# Reading a nanobody interface on hydroxyacylglutathione hydrolase

The surface covered by this nanobody is a patchwork of loops, strand residues and helices, where leucines and aromatic rings lie among charged side chains. It belongs to a hydroxyacylglutathione hydrolase from Pseudomonadota.

Target sequence: MQVFPLEIVVLPTLLDNYCYLLHDKLSGSTAVVDPGEAVAVEVALAKRQWKLTHILNTHHHPDHINGNLILKKNYNAILIGPKAEINRIPNLDITLVEGSTYNFAGHIVSILDTPGHTSGHISLYLADSQVLFTGDTLFSLGCGKMFEGTAAQFLDSLLKLSKLPDSTKIYCGHEYTSSNARFALSIDYNNAALKKRSKEVHELLAKNQPTVPSVLNLEKATNPFLRVKEPTIALALDRPGADPVEIFADLRKRKDNF

Starting nanobody: EVQLVESGGGLVQPGRSLTLSCAASGFTFVDAIMGWYRQAPGKQRELVAAISVLRTLYADSVKGRFTISRDNAKNSIYLQMNSLRPEDTALYYCALSKNPHNYGQIDEADYWGQGTQVTVSS

Co-folded model of the target and the binder:
């Protein structure tokens, strides 16, 4: 029987990105998820006297990969990411697809394809730790912009994630929760759980504290992009009875113009 | 309509201080990502400082000398510039970024002000 907590460090990078350090005390192995810069990661590692062994990428956008090459060089780290984005993430050592698993120091990382923001986007699920790294697919109270997908595809990705256990902690790629809350409240204005979460978010940010991780159960109660089947959402869009894909598309369009 | 209006530039001697202001309108200010950029003669525009709800960032050349801040009541951001040097001479722009694809990259802001000139000369 293996006892888990994996130590997870929430690390702000760039202006509004998050990357994450995953540290296994037994082996001393450390992974970084989506390092948008190397300096902040190197400072965090030095402070903890940790050695970076792995880099995990959810997708190819520069604010998720621009630390890769320096970190790979300086630590001889193994660079792991989505096979579908191999031509856009330089120097991948290991490529992963839907259903793949990777053993990070005894912690099993399960791969879920979650396209929509990019066509090859993946999410990383660690069942034993009850954590999910969603990159730019699912945010707290929002979802990513739809750059390389369709509404049907993106909604399928979100619904796939929503089937994970309710206690799953969600670690997303950006600090967008306050602005997402403002949009979400413009749609779902009578949602008590959303109002409570919005207040909590403002309190956290006033203390310069991150709004991640979120929890999947909370997101299912508050995030309008996970609530596309709720009659109250359809009514707010003046689309009673509309297909969930149509609701998602309208939400995404309104958010883009908000 | 997004509007960004800079003020506070001028001619100053090396070692002195200036404060730039940017008044903003036409968007939700409180959680916007905003910054100061500058363009010196013959050079490309570069990020000087940026502010989000969570972080401030500074170019290496200005760390310890410049401070970005915001005042949500006045819908304004500020750049306090201390210990000014001749190489700080530039046209300073206030900017708003809404595009996460620009990845914190300094030349990819979505909206720009007209700029305010700072000249540091003895």

All structures and binding effects here are computed predictions, not measurements. Numbering runs sequentially along each chain, without an antibody scheme. Each variant is built on and compared with the incumbent, the best design so far, and substitutions are always in the binder.

## 1. D31Q/L54K/H101Y

In CDR1, D31 forms a salt bridge with target R182. L54 in CDR2 rests against target Y18 and E175, while H101 in CDR3 grazes target F147.

The variant is expected to be a much weaker binder, and it cannot be placed reliably. Removing a salt bridge while putting a charge into a packed site may explain this.

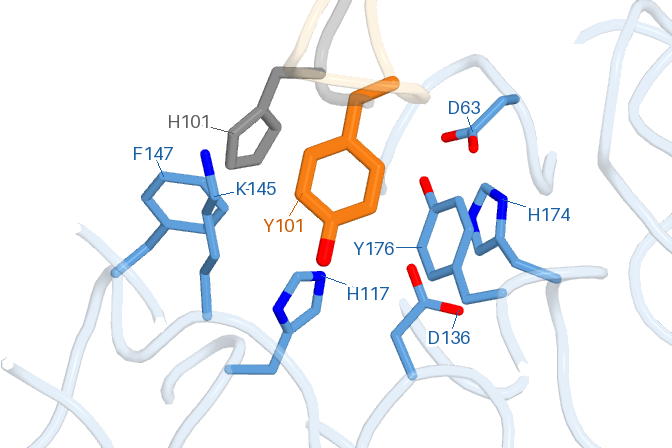
H101Y overlaid on the incumbent's pose near target K145, F147 and Y176, with the old side chain gray, the new one orange and target residues blue. These views use one predicted model apiece and draw its polar contacts as dashes; the text follows the consensus of the predictions, so the two can differ.

## 2. D31W/I33Y/A50E/L54R

D31 and L54 change again, together with I33, which touches target L15 and D16, and A50, which also meets L15.

The modelled interaction gets far weaker, with no dependable pose. Extra bulk and charge probably suit the target's nonpolar L15 poorly, and the salt bridge is again sacrificed.

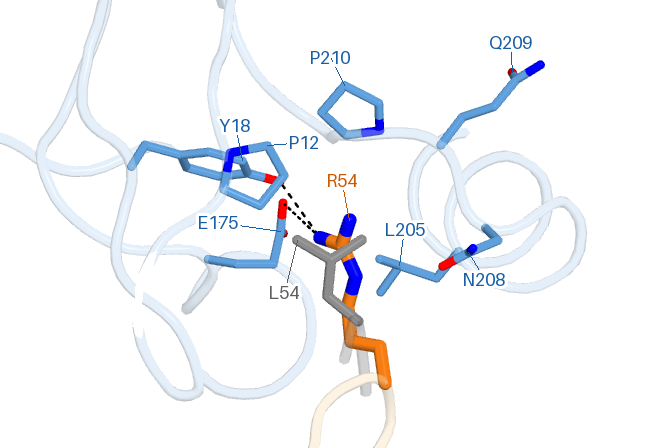
L54R among target P12, Y18 and E175.

## 3. F27Y/T28P/V53T

In CDR1, F27 has no lasting contact and T28 leans on target R182. V53 in CDR2 lies against target L205.

This variant outperforms in silico and becomes the incumbent. P28 and T53 keep their predecessors' partners, and Y27 brushes R182. Binder L54 adds target N208 and Q209, while R55 adds target L15. Proline may stiffen CDR1, but no substitution can be credited alone.

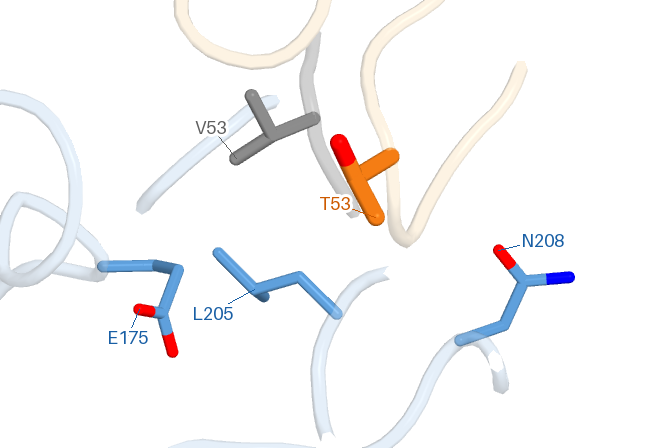
V53T beside target E175, L205 and N208.

## 4. I51L/G104M

I51 in CDR2 only skims target L15, as G104 in CDR3 does target L14 and L15.

The pair underperforms in silico. L51 remains marginal and M104 finds no regular partner, while binder L54, R55 and Y103 lose target P12, L15 and P62, respectively. The cost may come indirectly, through altered loop shapes.

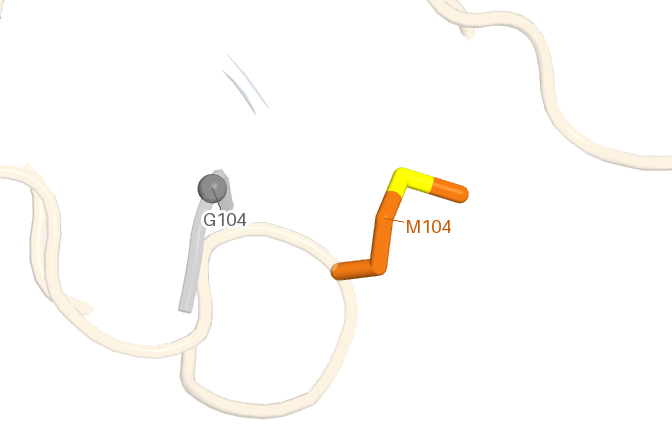
G104M, with the incumbent overlaid on the new pose and no target residue near enough to draw.

## 5. Y27D/L54M/L57P/G104R

Y27 and G104 make only glancing contacts. L54 nestles among target P12, Y18, E175, N208 and Q209, and L57 covers target L15.

A much weaker binder is expected, and its placement is uncertain. Proline may distort the CDR2 backbone, and flexible methionine may fill leucine's site poorly.

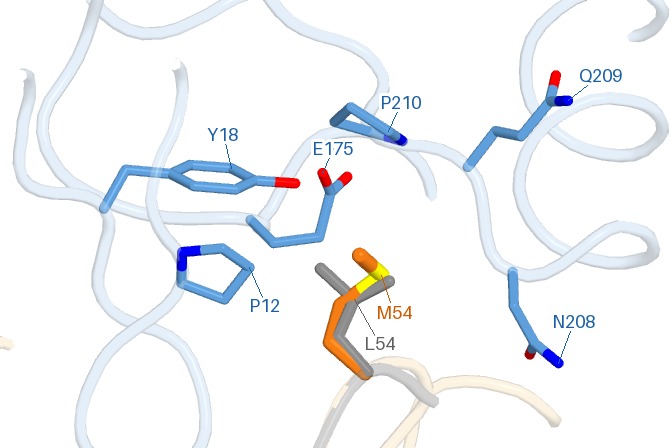
L54M surrounded by target P12, Y18, E175 and Q209.

## 6. I33L/S52D/R55K/Y103R

I33 touches target L15 and D16, and S52 hydrogen-bonds to the L15 backbone. R55 lies along target P12 through L15, bonding to the L14 backbone and pairing with target E37. Y103 meets target P62 and D63.

The variant underperforms badly in silico, leaving no trustworthy pose. Disturbing all three loops together may be too much, and D52 could repel target D16.

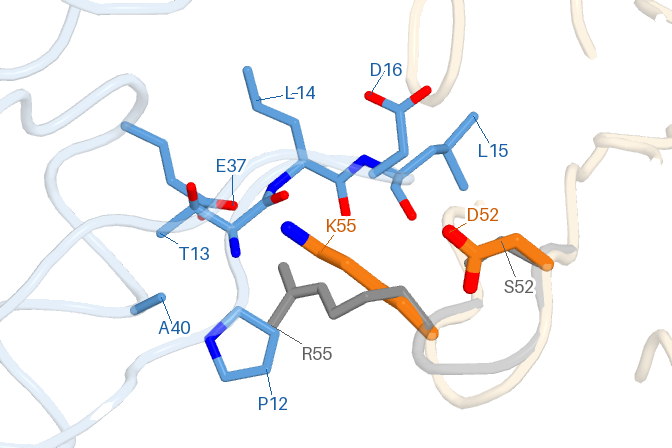
R55K and S52D overlaid on the incumbent's pose near target L14, L15, D16 and E37.

## 7. P28I/V30I/S52G/Y103F

P28 sits against target R182, and V30 grazes target S178 and H202. S52 bonds to the backbone of target L15, and Y103 contacts target P62 and D63.

The modelled interaction gets weaker. I30 gains packing with target H202, L205 and A206, but I28 leaves R182, and G52 and F103 merely brush L15. The scattered losses apparently outweigh the new patch.

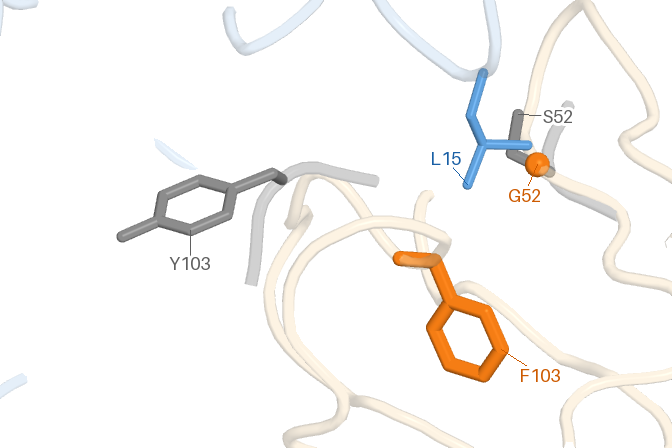
Y103F and S52G near target L15, with the incumbent overlaid on the new pose.

## 8. T53I/R55K

Both sites are in CDR2, where T53 touches target L205 and R55 holds target E37 and the stretch from P12 to L15.

This variant is expected to be a weaker binder. I53 keeps L205 and K55 keeps the salt bridge, but the backbone hydrogen bond and packing with target L14 and L15 disappear. Preserving charge seems insufficient, though I53 may share responsibility.

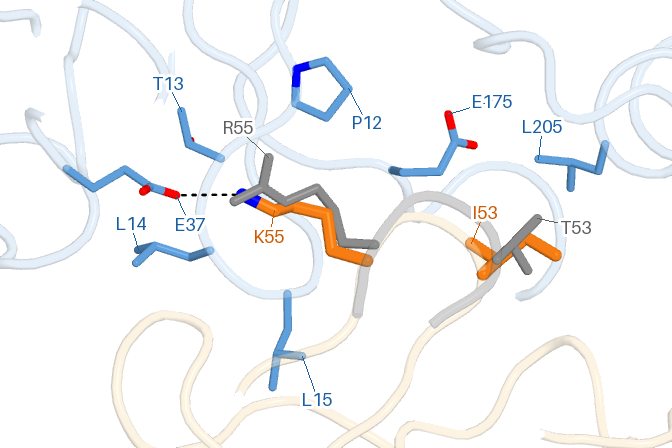
R55K and T53I with target L14, L15, E37 and L205.

## 9. P28Q/L54F/L57I

P28 contacts target R182, L54 fills the site beside target Y18, and L57 rests on target L15.

The modelled interaction becomes far weaker, although Q28 hydrogen-bonds to R182 and I57 retains L15. F54 misses target N208 and Q209, and binder D31, I33 and T53 also lose packing. The larger ring may push its neighbours out of position.

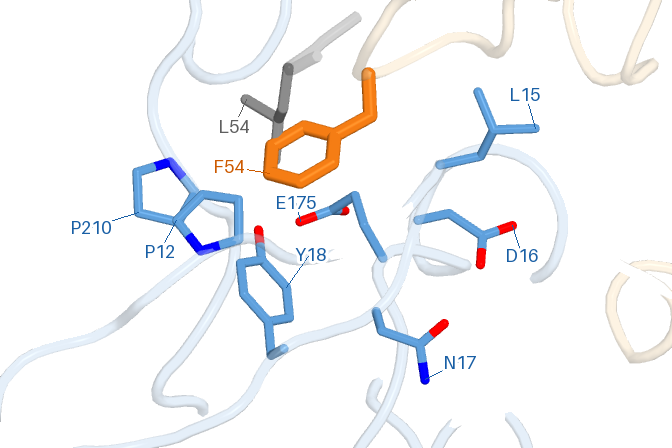
L54F against target P12, N17, Y18 and E175.

## 10. S52V/N99M/H101D

S52 bonds to the backbone of target L15. In CDR3, N99 lies on target Y176 and H101 hydrogen-bonds to target K145.

The variant underperforms by a wide margin in silico, and no reliable pose emerges. Valine adds bulk without serine's hydroxyl and may crowd L15, but the CDR3 substitutions could matter as much.

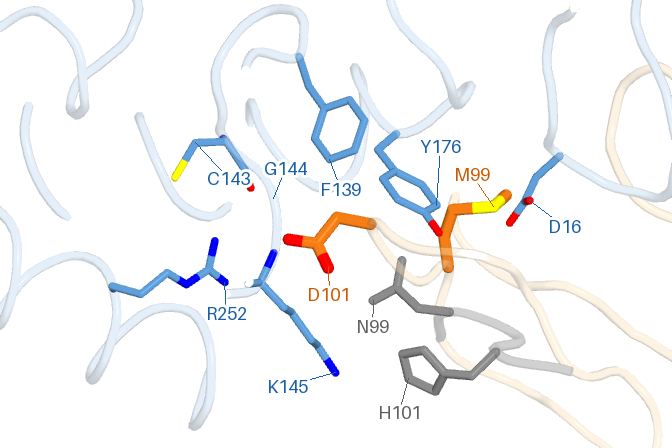
H101D and N99M overlaid on the incumbent's pose near target D16, K145 and Y176.

## 11. P28L/R55E

P28 leans on target R182, while R55 pairs with target E37 and bonds to the backbone of target L14.

The expected result is a far weaker binder, without a settled placement. Repulsion between E55 and the target's E37 is a plausible cause.

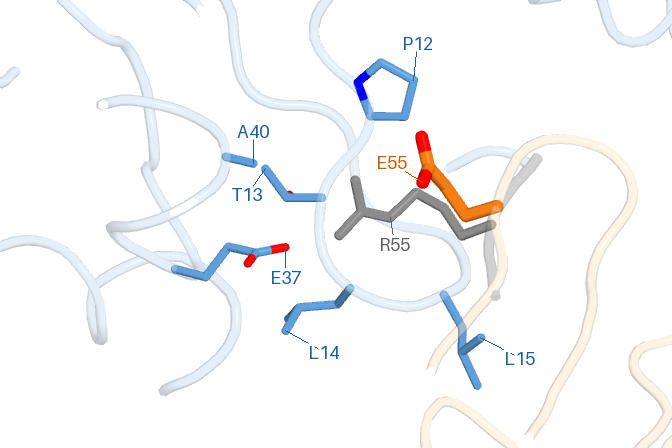
R55E near target P12, L14 and E37.

## 12. S52G/R55G/N99L/Q105R

S52 and R55 hydrogen-bond to the target backbone at L15 and L14. N99 touches target Y176, and Q105 has no consistent partner.

The modelled interaction gets stronger, making this the incumbent. The pose shifts, and the backbones of G55 and T53 now bond to that of target L15. T53 also trades target L205 for E175, L99 keeps Y176, and R105 stays free.

The glycines probably let CDR2 approach closely enough for backbone pairing to compensate for arginine's lost contacts. S52G also appears in variant 7, so it is no guarantee of improvement.

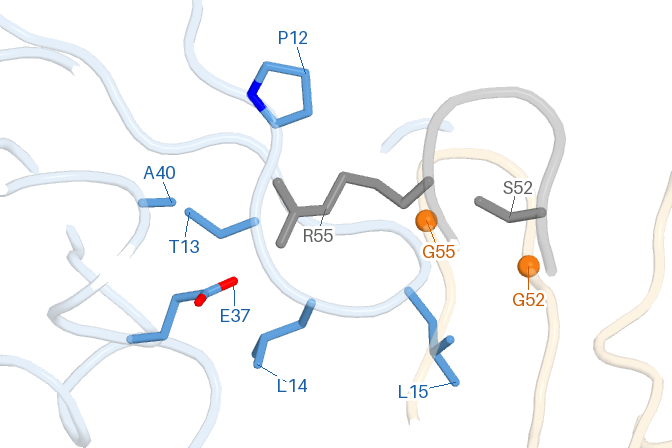
R55G and S52G beside target L14, L15 and E37.

## 13. Y27P/D31S

Y27 now hydrogen-bonds to target R182, and D31 pairs with the same arginine while bonding to target S178.

This variant strongly underperforms in silico. P27 scarcely reaches R182, and S31 engages target S179 but forms no salt bridge. Loosening both holds on the arginine likely accounts for the decline.

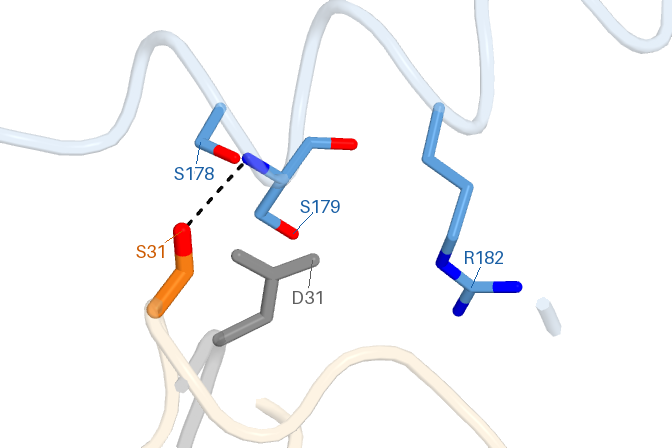
D31S with target S178, S179 and R182.

## 14. Y27W/I33Y/L99K/P100Y

Y27 bonds to target R182 and I33 touches target L15. L99 and P100 lie on target Y176, with P100 also reaching target K145.

A weaker binder is expected. In a shifted pose, Y33 bonds to target D16, K99 bonds to the backbone of target D256, and Y100 meets L15 and D16. These gains apparently fail to repay leaving Y176 and losing the R182 hydrogen bond.

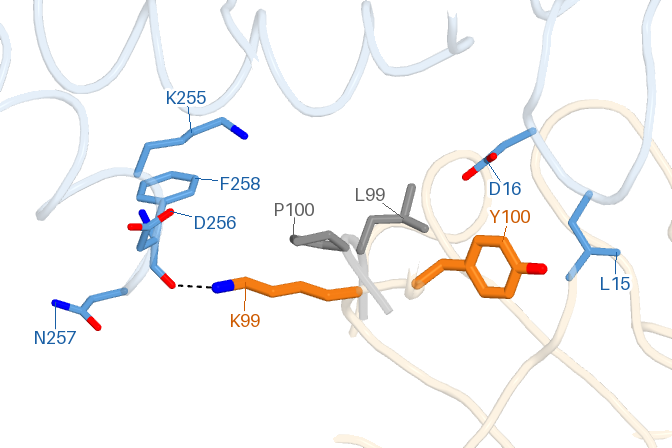
P100Y and L99K near target L15, D16 and D256, with the incumbent overlaid on the new pose.

## 15. F29I/P100D

F29 in CDR1 makes no sustained contact, while P100 in CDR3 rests against target K145 and Y176.

The variant outperforms in silico and takes over as incumbent. D100 keeps Y176 and forms salt bridges with target R252 and K255. Binder H101 switches from target D16 to the D256 backbone, and Y103 leaves target L14 for H117 and F139. Since I29 still lacks a partner, charge complementarity is the likelier explanation, though it is not tested alone.

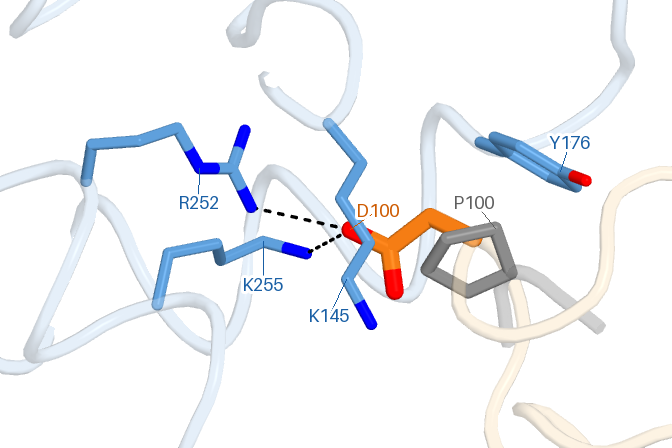
P100D among target K145, Y176, R252 and K255.

## What the target wants from a binder

Variant 15 is the best design and is expected to be a far stronger binder than the start. It carries F27Y/T28P/F29I/S52G/V53T/R55G/N99L/P100D/Q105R.

Final nanobody: EVQLVESGGGLVQPGRSLTLSCAASGYPIVDAIMGWYRQAPGKQRELVAAIGTLGTLYADSVKGRFTISRDNAKNSIYLQMNSLRPEDTALYYCALSKLDHNYGRIDEADYWGQGTQVTVSS

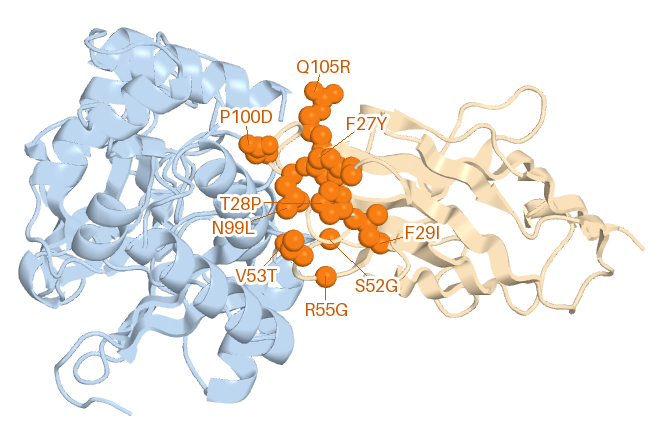
The final complex, with the target pale blue, the binder pale orange and side chains that differ from the start as orange spheres.

In CDR1, the predictions favor aspartate at 31 and a hydrogen-bonding tyrosine at 27, holding target R182 alongside P28. Around target L15, they favor nonpolar I33 and A50, with a CDR2 whose glycines at 52 and 55 appear to permit backbone pairing. Leucine at 54 fits against target P12, Y18 and E175.

In CDR3, they favor leucine at 99 on target Y176 and an acid at 100 facing target R252 and K255. Binder K98 and H101 bond to the backbone near the target's C-terminus, and the ring of Y103 sits among target H117, F139, F147 and H174.

The predictions argue against replacing binder D31 or L54, enlarging position 52, or putting lysine or glutamate at 55. Because every variant combines substitutions, each preference remains an inference.